# Tuning a nanobody against a phosphoesterase, swap by swap

The target is a phosphoesterase from Erysipelotrichales.

Target sequence: MKIGIISDTHNVLRNDVLEELQTCDYILHAGDIMKEEILEKLKKTAPLIVVKGNNDYLMLNEEEYFTLAGYRFYMVHQIGEKKDVDFYIYGHSHRYECYIQNGVQYLNPGSCGRKRFSLPLTYIILILNPNGYEIIQKDVQ

Starting nanobody, numbered sequentially along the chain: QLQLVESGGGLVQAGGSMRLSCAASRNVASYLMGWHRQAPGKQRELVAKIQRTTTSYADSVKGRFTISRDNTKNTVYLQMNSLKVEDTAVYYCAAVIGPLPDIYWGQGTQVTVSS

Structure prediction before any mutation:
């Protein structure tokens, strides 16, 4: 199973990112979409799971729990309380982060939208298999 | 399949009050529920939303509108006080189940505020 993980797009959806996402089984968006047009474009690209960011005024849940390929996920825009899951997905900081804490894989894809604070533009491709997973950091031009 | 039916709309004088109801075809206690409105020639806008006990409002209605629910009746309410002519719109009930972001819409109820 191939999963595209993006966040903090802030009204920008770049063509090379969109082309990669078209090959994904799911898109996860950790919030700060802003424009409804971007949300609708992502929904047409692949099955989408999305949470509300601090700059969103949309009918979106603030957190989501779900299972993909037998792995348990929690997604929220701002990292908070620990959760008993396999993957903890968040955003907000626009900074790529990937670490394991207490058996939980934490992933922040960074921002793939507008360049902020001299941070690189990034997203994640997550490959799920029955016996493990692969995390691929993607840099946007 | 979730169905939402709005009621309680109609004609009201400015400064008056009105309560809208949204009857759901099933238990919605855990769903994100909301009210949107669309004035003629304008885009649909989110007015109020409720999830569990947490509520949120558009700036244009804060202090005047209250969203609430009665889970025993599978019903969500919008209490509208101190109504203004600019509140005139079709009001839509909305629900999001998750984890997919699809919105379930009602058919709408007209609210007309006369001066």
């Amino acid at each position: 199973m191939k999963i595209g993980i993006i966040s903090d797009t802030h009204n920008v959806l770049r063509n090379d990112v969109l082309e990669e996402l078209q090959t994904c089984d799911y898109i996860l968006h950790a919030g700060d979409i802003m424009k409804e047009e971007i949300l609708e474009k992502l929904k047409k690209t692949a099955p989408l799971i999305v949470v509300k960011g601090n700059n969103d005024y949309l009918m979106l849940n603030e957190e989501e729990y779900f299972t993909l390929a037998g792995y348990r996920f929690y997604m929220v825009h701002q990292i908070g309380e620990k959760k008993d899951v396999d993957f903890y997905i968040y955003g907000h900081s626009h900074r790529y982060e990937c670490y394991i804490q207490n058996g939980v894989q934490y992933l922040n894809p960074g921002s793939c939208g507008r360049k902020r604070f001299s941070l690189p533009l990034t997203y994640i491709i997550l490959i799920l298999n029955p016996n493990g997973y692969e995390i691929i950091q993607k840099d946007v031009q | 399949q979730l169905q939402l039916v709005e009621s309680g709309g109609g004609l009201v004088q400015a400064g008056g009050s009105m309560r809208l109801s949204c009857a759901a075809s099933r238990n919605v206690a855990s769903y994100l529920m909301g009210w949107h409105r669309q004035a003629p020639g304008k885009q649909r806008e989110l007015v109020a939303k409720i999830q569990r006990t947490t509520t949120s409002y558009a700036d244009s209605v804060k202090g005047r509108f209250t969203i609430s629910r009665d889970n025993t009746k599978n019903t969500v309410y919008l209490q509208m006080n101190s109504l203004k002519v600019e509140d005139t719109a079709v009001y839509y009930c909305a629900a999001v189940i998750g984890p997919l972001p699809d919105i379930y819409w009602g058919q709408g109820t007209q609210v007309t505020v006369s001066s």

All structures and binding effects here are a model's predictions, not measurements.

## G98H+P99Y

What happens to predicted binding with G98H+P99Y is that it falls sharply. In the binder's CDR3 loop, G98 grazes target N61 and E64, while P99 rests on target I49 and F66. The variant cannot be placed reliably on the target. Glycine and proline often shape turns, so bulky replacements may distort the loop. The starting nanobody remains the working design.

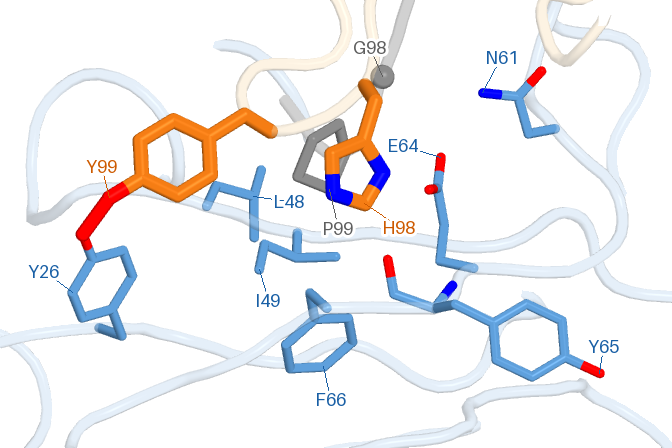
G98H+P99Y, with old side chains gray and new ones orange, beside target Y26, I49, N61, E64 and F66 in blue. Each close-up shows one of several predicted models, with close polar atoms joined by dashes; the text goes by what most predictions agree on, which may be fewer bonds.

## L32Y+Q51L+A58W

The short version for L32Y+Q51L+A58W: predicted binding is much worse. L32 in CDR1 lies against target M59 and L60. In CDR2, Q51 hydrogen-bonds to target N61, and A58 meets target Y57 through packing and a backbone hydrogen bond. The variant has no dependable pose and is dropped. Leucine cannot make glutamine's side-chain bond, and the large rings may not fit.

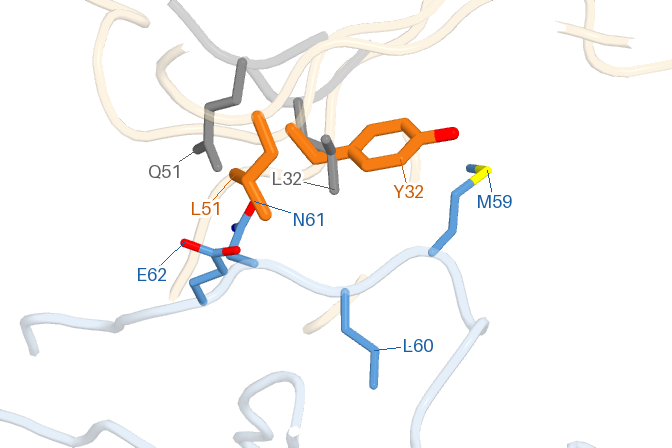
L32Y+Q51L beside target M59, L60, N61 and E62.

## V96Y+D102Y

Given V96Y+D102Y, the binder is expected to bind far less well. In CDR3, V96 touches target M59, and D102 forms a salt bridge with target K43. The model finds no convincing arrangement with the tyrosines, perhaps through crowding, the lost charge or both. Neither swap is kept.

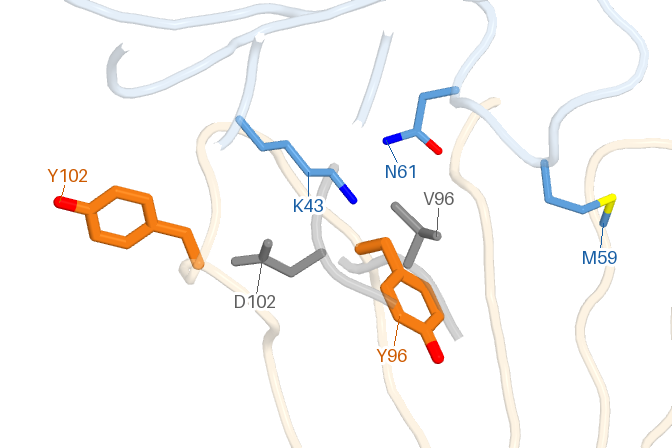
V96Y+D102Y beside target K43, M59 and N61.

## A58I+A95V+P99N

With A58I+A95V+P99N, the binder is predicted to hold the target much less firmly. Branched side chains replace A58, which sits on target Y57, and CDR3's A95, which skims target M59. A polar group replaces the proline against target I49 and F66. The resulting pose is too uncertain to show what goes amiss, and the working design stands.

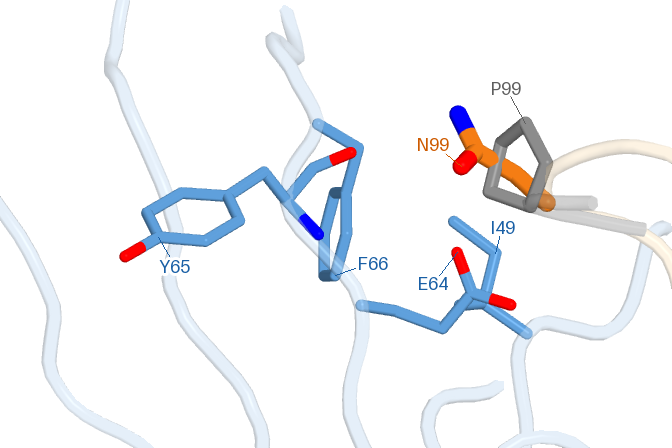
P99N beside target I49, E64, Y65 and F66.

## K49V+I97S

Per the model, binding after K49V+I97S moves downward from the working design. K49 in CDR2 brushes target K52, L58, M59 and L60, and I97 in CDR3 brushes target N61. Neither replacement keeps a steady contact.

Binder A94 gains packing on target M59, but binder I103 loses it, and target Y57 loses its packing with binder L46 and its backbone bond from binder A58. Lightly touching residues may therefore help seat others. Both swaps are discarded.

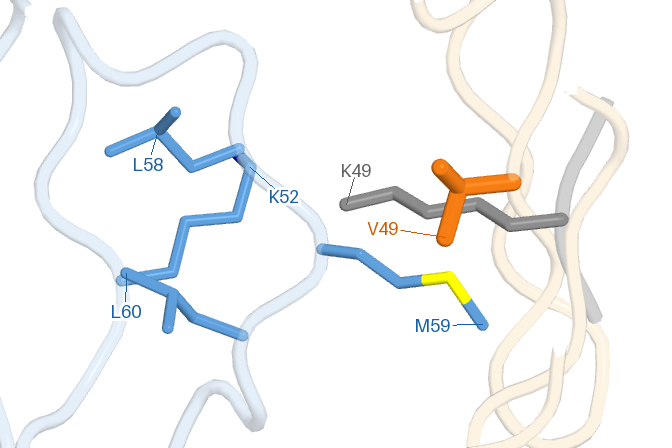
K49V beside target K52, L58, M59 and L60.

## L32A+S56D+P101S

Here is the call for L32A+S56D+P101S: predicted binding is about flat. Binder position 32 trades packing on target M59 and L60 for a backbone hydrogen bond to target N61. In CDR2, D56 leans more fully on target Y57 than serine does. In CDR3, P101 packs against target K43, L48 and V50, whereas S101 makes only glancing contact.

Elsewhere, binder K49 and Q51 gain contacts while I103 leaves target M59. Gains and losses may cancel, and the working design is unchanged.

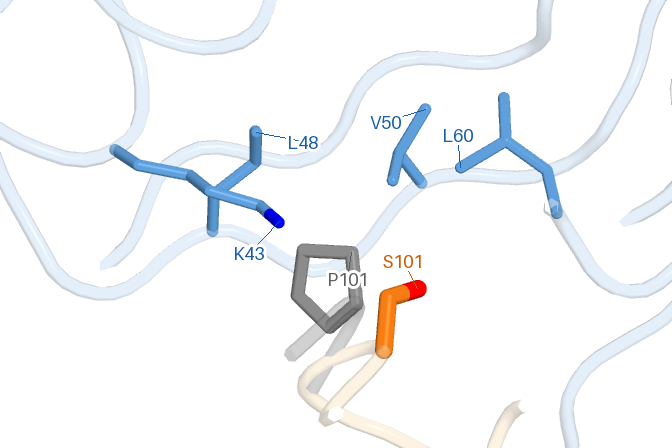
P101S beside target K43, L48, V50 and L60.

## L100F+P101N

What happens to predicted binding with L100F+P101N is that it goes up. In CDR3, L100 only skims target L48 and I49, but F100 settles against target Y26, P47 and I49, a largely nonpolar patch that plausibly suits a broad ring.

N101 keeps proline's packing on target K43 and V50, though not L48. It adds hydrogen bonds to target K43 and to the backbone of target M59. Unlike proline, asparagine can donate such bonds from both backbone and side chain. Binder K49 also gains packing on target Y57, while I103 loses target M59. Both swaps enter the working design and share the credit.

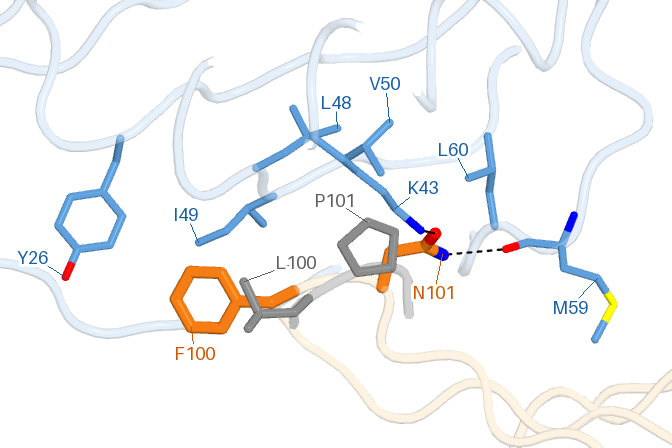
L100F+P101N beside target Y26, K43, I49, V50 and M59.

## G98R+F100E

The short version for G98R+F100E: predicted binding is far weaker. R98 reaches well beyond glycine's light touch, packing on target N61 and E64, forming a salt bridge with the latter and bonding to the backbone of target E63. E100 exchanges the ring's packing for a hydrogen bond to target Y26, and binder N101 loses part of its hold on target K43. New polar contacts apparently cannot repay these losses, so the variant is set aside.

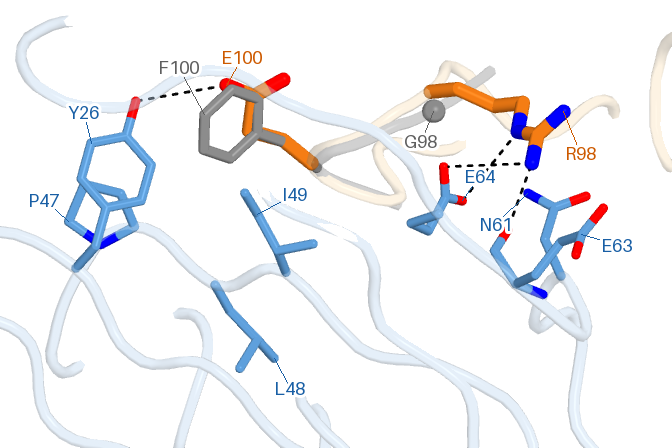
G98R+F100E beside target Y26, P47, I49, N61, E63 and E64.

## M33V

Given M33V, the binder is predicted to bind worse. M33 in CDR1 just reaches target M59, and valine makes no lasting contact. Binder L32 and Q51 gain contacts around target N61 and E62, but framework L46 comes off target Y57 and L58, and framework V47 loses its backbone bond to target Y57. This suggests a shift in how the binder sits. The working design keeps M33.

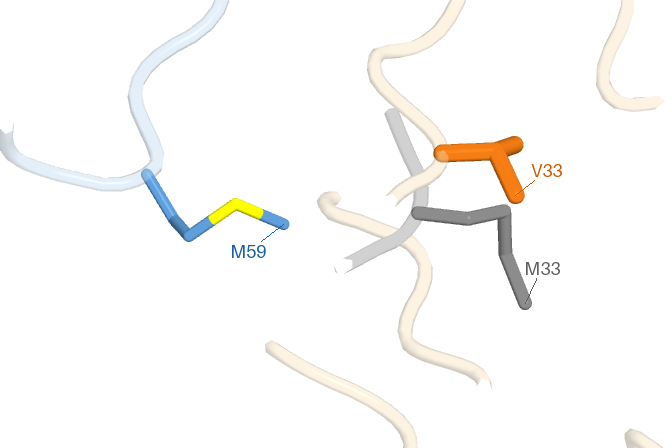
M33V beside target M59.

## M33V+V96L+D102E

With M33V+V96L+D102E, the binder is predicted to hold the target more firmly. V96 reaches only target M59, whereas the longer leucine spans target M59, L60 and N61. Binder position 33 still grazes target M59, and position 102 now has no steady contact as either aspartate or glutamate. Binder S56 gains a backbone bond to target Y57, and I103 regains target M59 as L46 loses it.

The leucine is a tempting explanation, especially since M33V alone is a predicted loss, but it is not separated from its partners here. All three swaps join the working design.

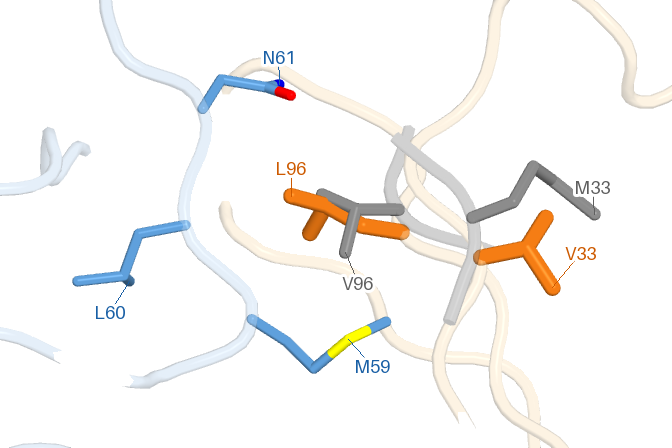
M33V+V96L beside target M59, L60 and N61.

## Y31L

Per the model, binding after Y31L moves upward from the working design. Neither tyrosine nor leucine at this CDR1 position touches the target consistently, so the contacts do not explain the gain. The swap is carried forward.

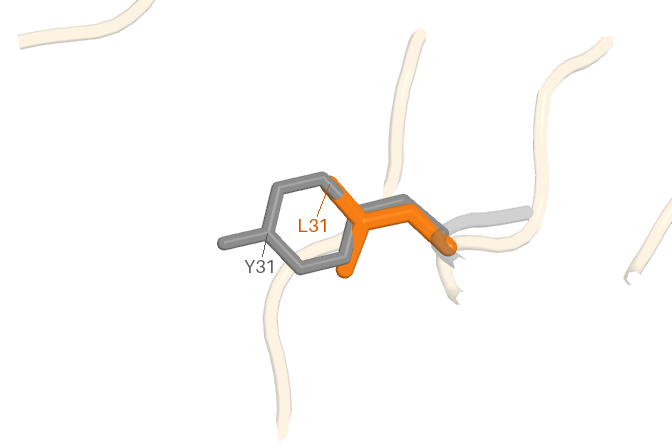
Y31L, with no target residue close enough to be drawn.

## V33F+L96N+P99M

Here is the call for V33F+L96N+P99M: predicted binding is down. F33, like valine, only brushes target M59. N96 gives up leucine's broad packing for a hydrogen bond to that residue's backbone. M99 keeps target I49 and F66 but lacks proline's contact with target E64, and binder N101 stops packing on target K43. Thinner packing across CDR3 may be the cause. None of these swaps is kept.

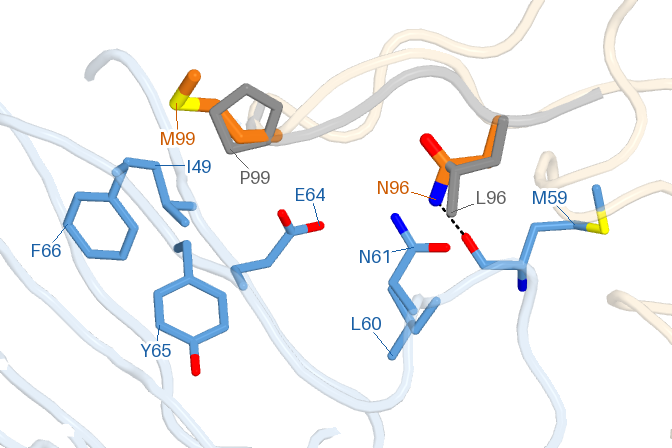
L96N+P99M beside target I49, M59, L60, N61, E64 and F66.

## G98R+P99I

What happens to predicted binding with G98R+P99I is that it drops steeply. In the working design, G98 sits lightly by target N61 and E64, and P99 lies on target I49, E64 and F66. The variant yields no trustworthy pose and is dropped. Isoleucine preserves nonpolar character, which hints again that this pair matters for loop shape, although arginine's bulk could also be responsible.

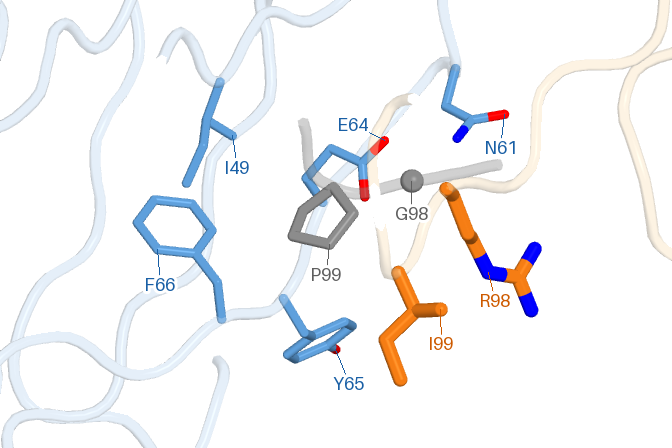
G98R+P99I laid onto the earlier design's pose, beside target I49, N61, E64, Y65 and F66.

## L96G

The short version for L96G: predicted binding is worse. Leucine's spread over target M59, L60 and N61 shrinks to a faint touch on M59. This lone swap supports the value of that packing, though glycine may also loosen the loop. L96 stays.

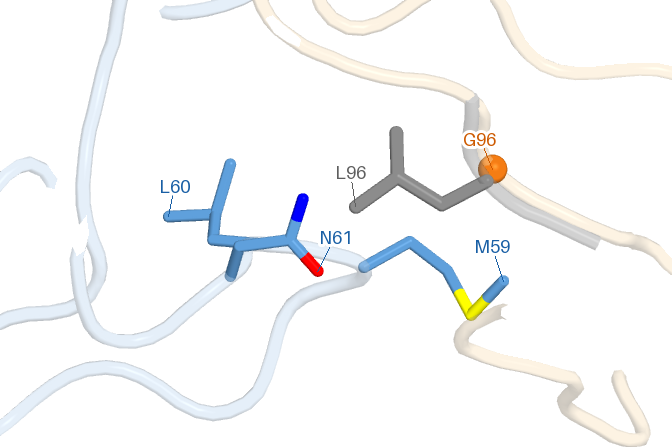
L96G beside target M59, L60 and N61.

## L96V+F100A+N101S

Given L96V+F100A+N101S, the binder is expected to bind far worse. All three CDR3 side chains shrink. V96 retains only target M59, A100 skims target L48 and I49, and S101 lacks asparagine's hydrogen bonds. In the framework, L46 regains target M59, but R44 loses a salt bridge with target E36. The loop probably no longer fills the surface, and the working design stands.

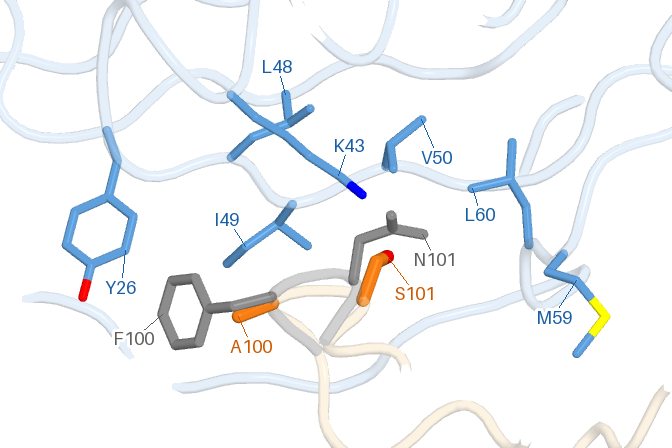
F100A+N101S beside target Y26, K43, I49, V50 and M59.

## N101S

With N101S, the binder is predicted to hold the target less firmly. Serine keeps the backbone bond to target K43 but loses asparagine's side-chain bonds to target K43 and M59, along with its packing on target K43 and V50. The salt bridge from binder R44 to target E36 also disappears. Polarity alone seems insufficient without the amide's reach, so N101 is retained.

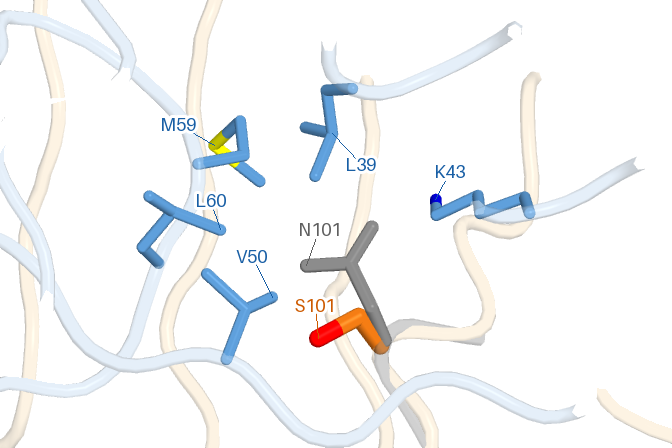
N101S beside target L39, K43, V50, M59 and L60.

## What this target wants from a binder

The best design carries Y31L+M33V+V96L+L100F+P101N+D102E. It is predicted to bind far better than the start, with a confidently modelled interface.

Final sequence: QLQLVESGGGLVQAGGSMRLSCAASRNVASLLVGWHRQAPGKQRELVAKIQRTTTSYADSVKGRFTISRDNTKNTVYLQMNSLKVEDTAVYYCAALIGPFNEIYWGQGTQVTVSS

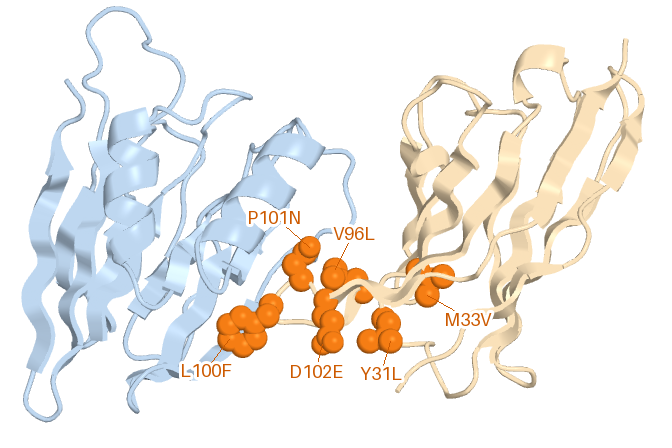
The final complex, with the target pale blue, the binder pale orange and side chains that differ from the start as orange spheres.

The predictions favor a CDR3 that combines nonpolar packing with well-placed hydrogen bonds. That means leucine at 96 across target M59, L60 and N61, an aromatic ring at 100 on target Y26, P47 and I49, and asparagine at 101 linking target K43 to the backbone of target M59. Binder G98 and P99 look worth keeping: every variant that alters either fares worse, although neither is changed alone.

Around this loop, binder L32, H36 and I103 gather on target M59. Binder L46, K49 and A58 pack against target Y57, which also receives backbone bonds from binder V47 and positions 56 to 58. Binder Q51 supplies an amide for target N61, and binder R44 a positive charge for target E36. Leucine is also preferred to tyrosine at binder position 31, for no visible reason.

The predictions disfavor shrinking binder positions 96, 100 and 101, and combinations that trade packing at 96 or 100 for polar contacts. They also disfavor the combinations that put bulky groups at 58 or tyrosine at 96. Context matters as well: M33V lowers predicted binding alone, yet belongs to a combination that raises it.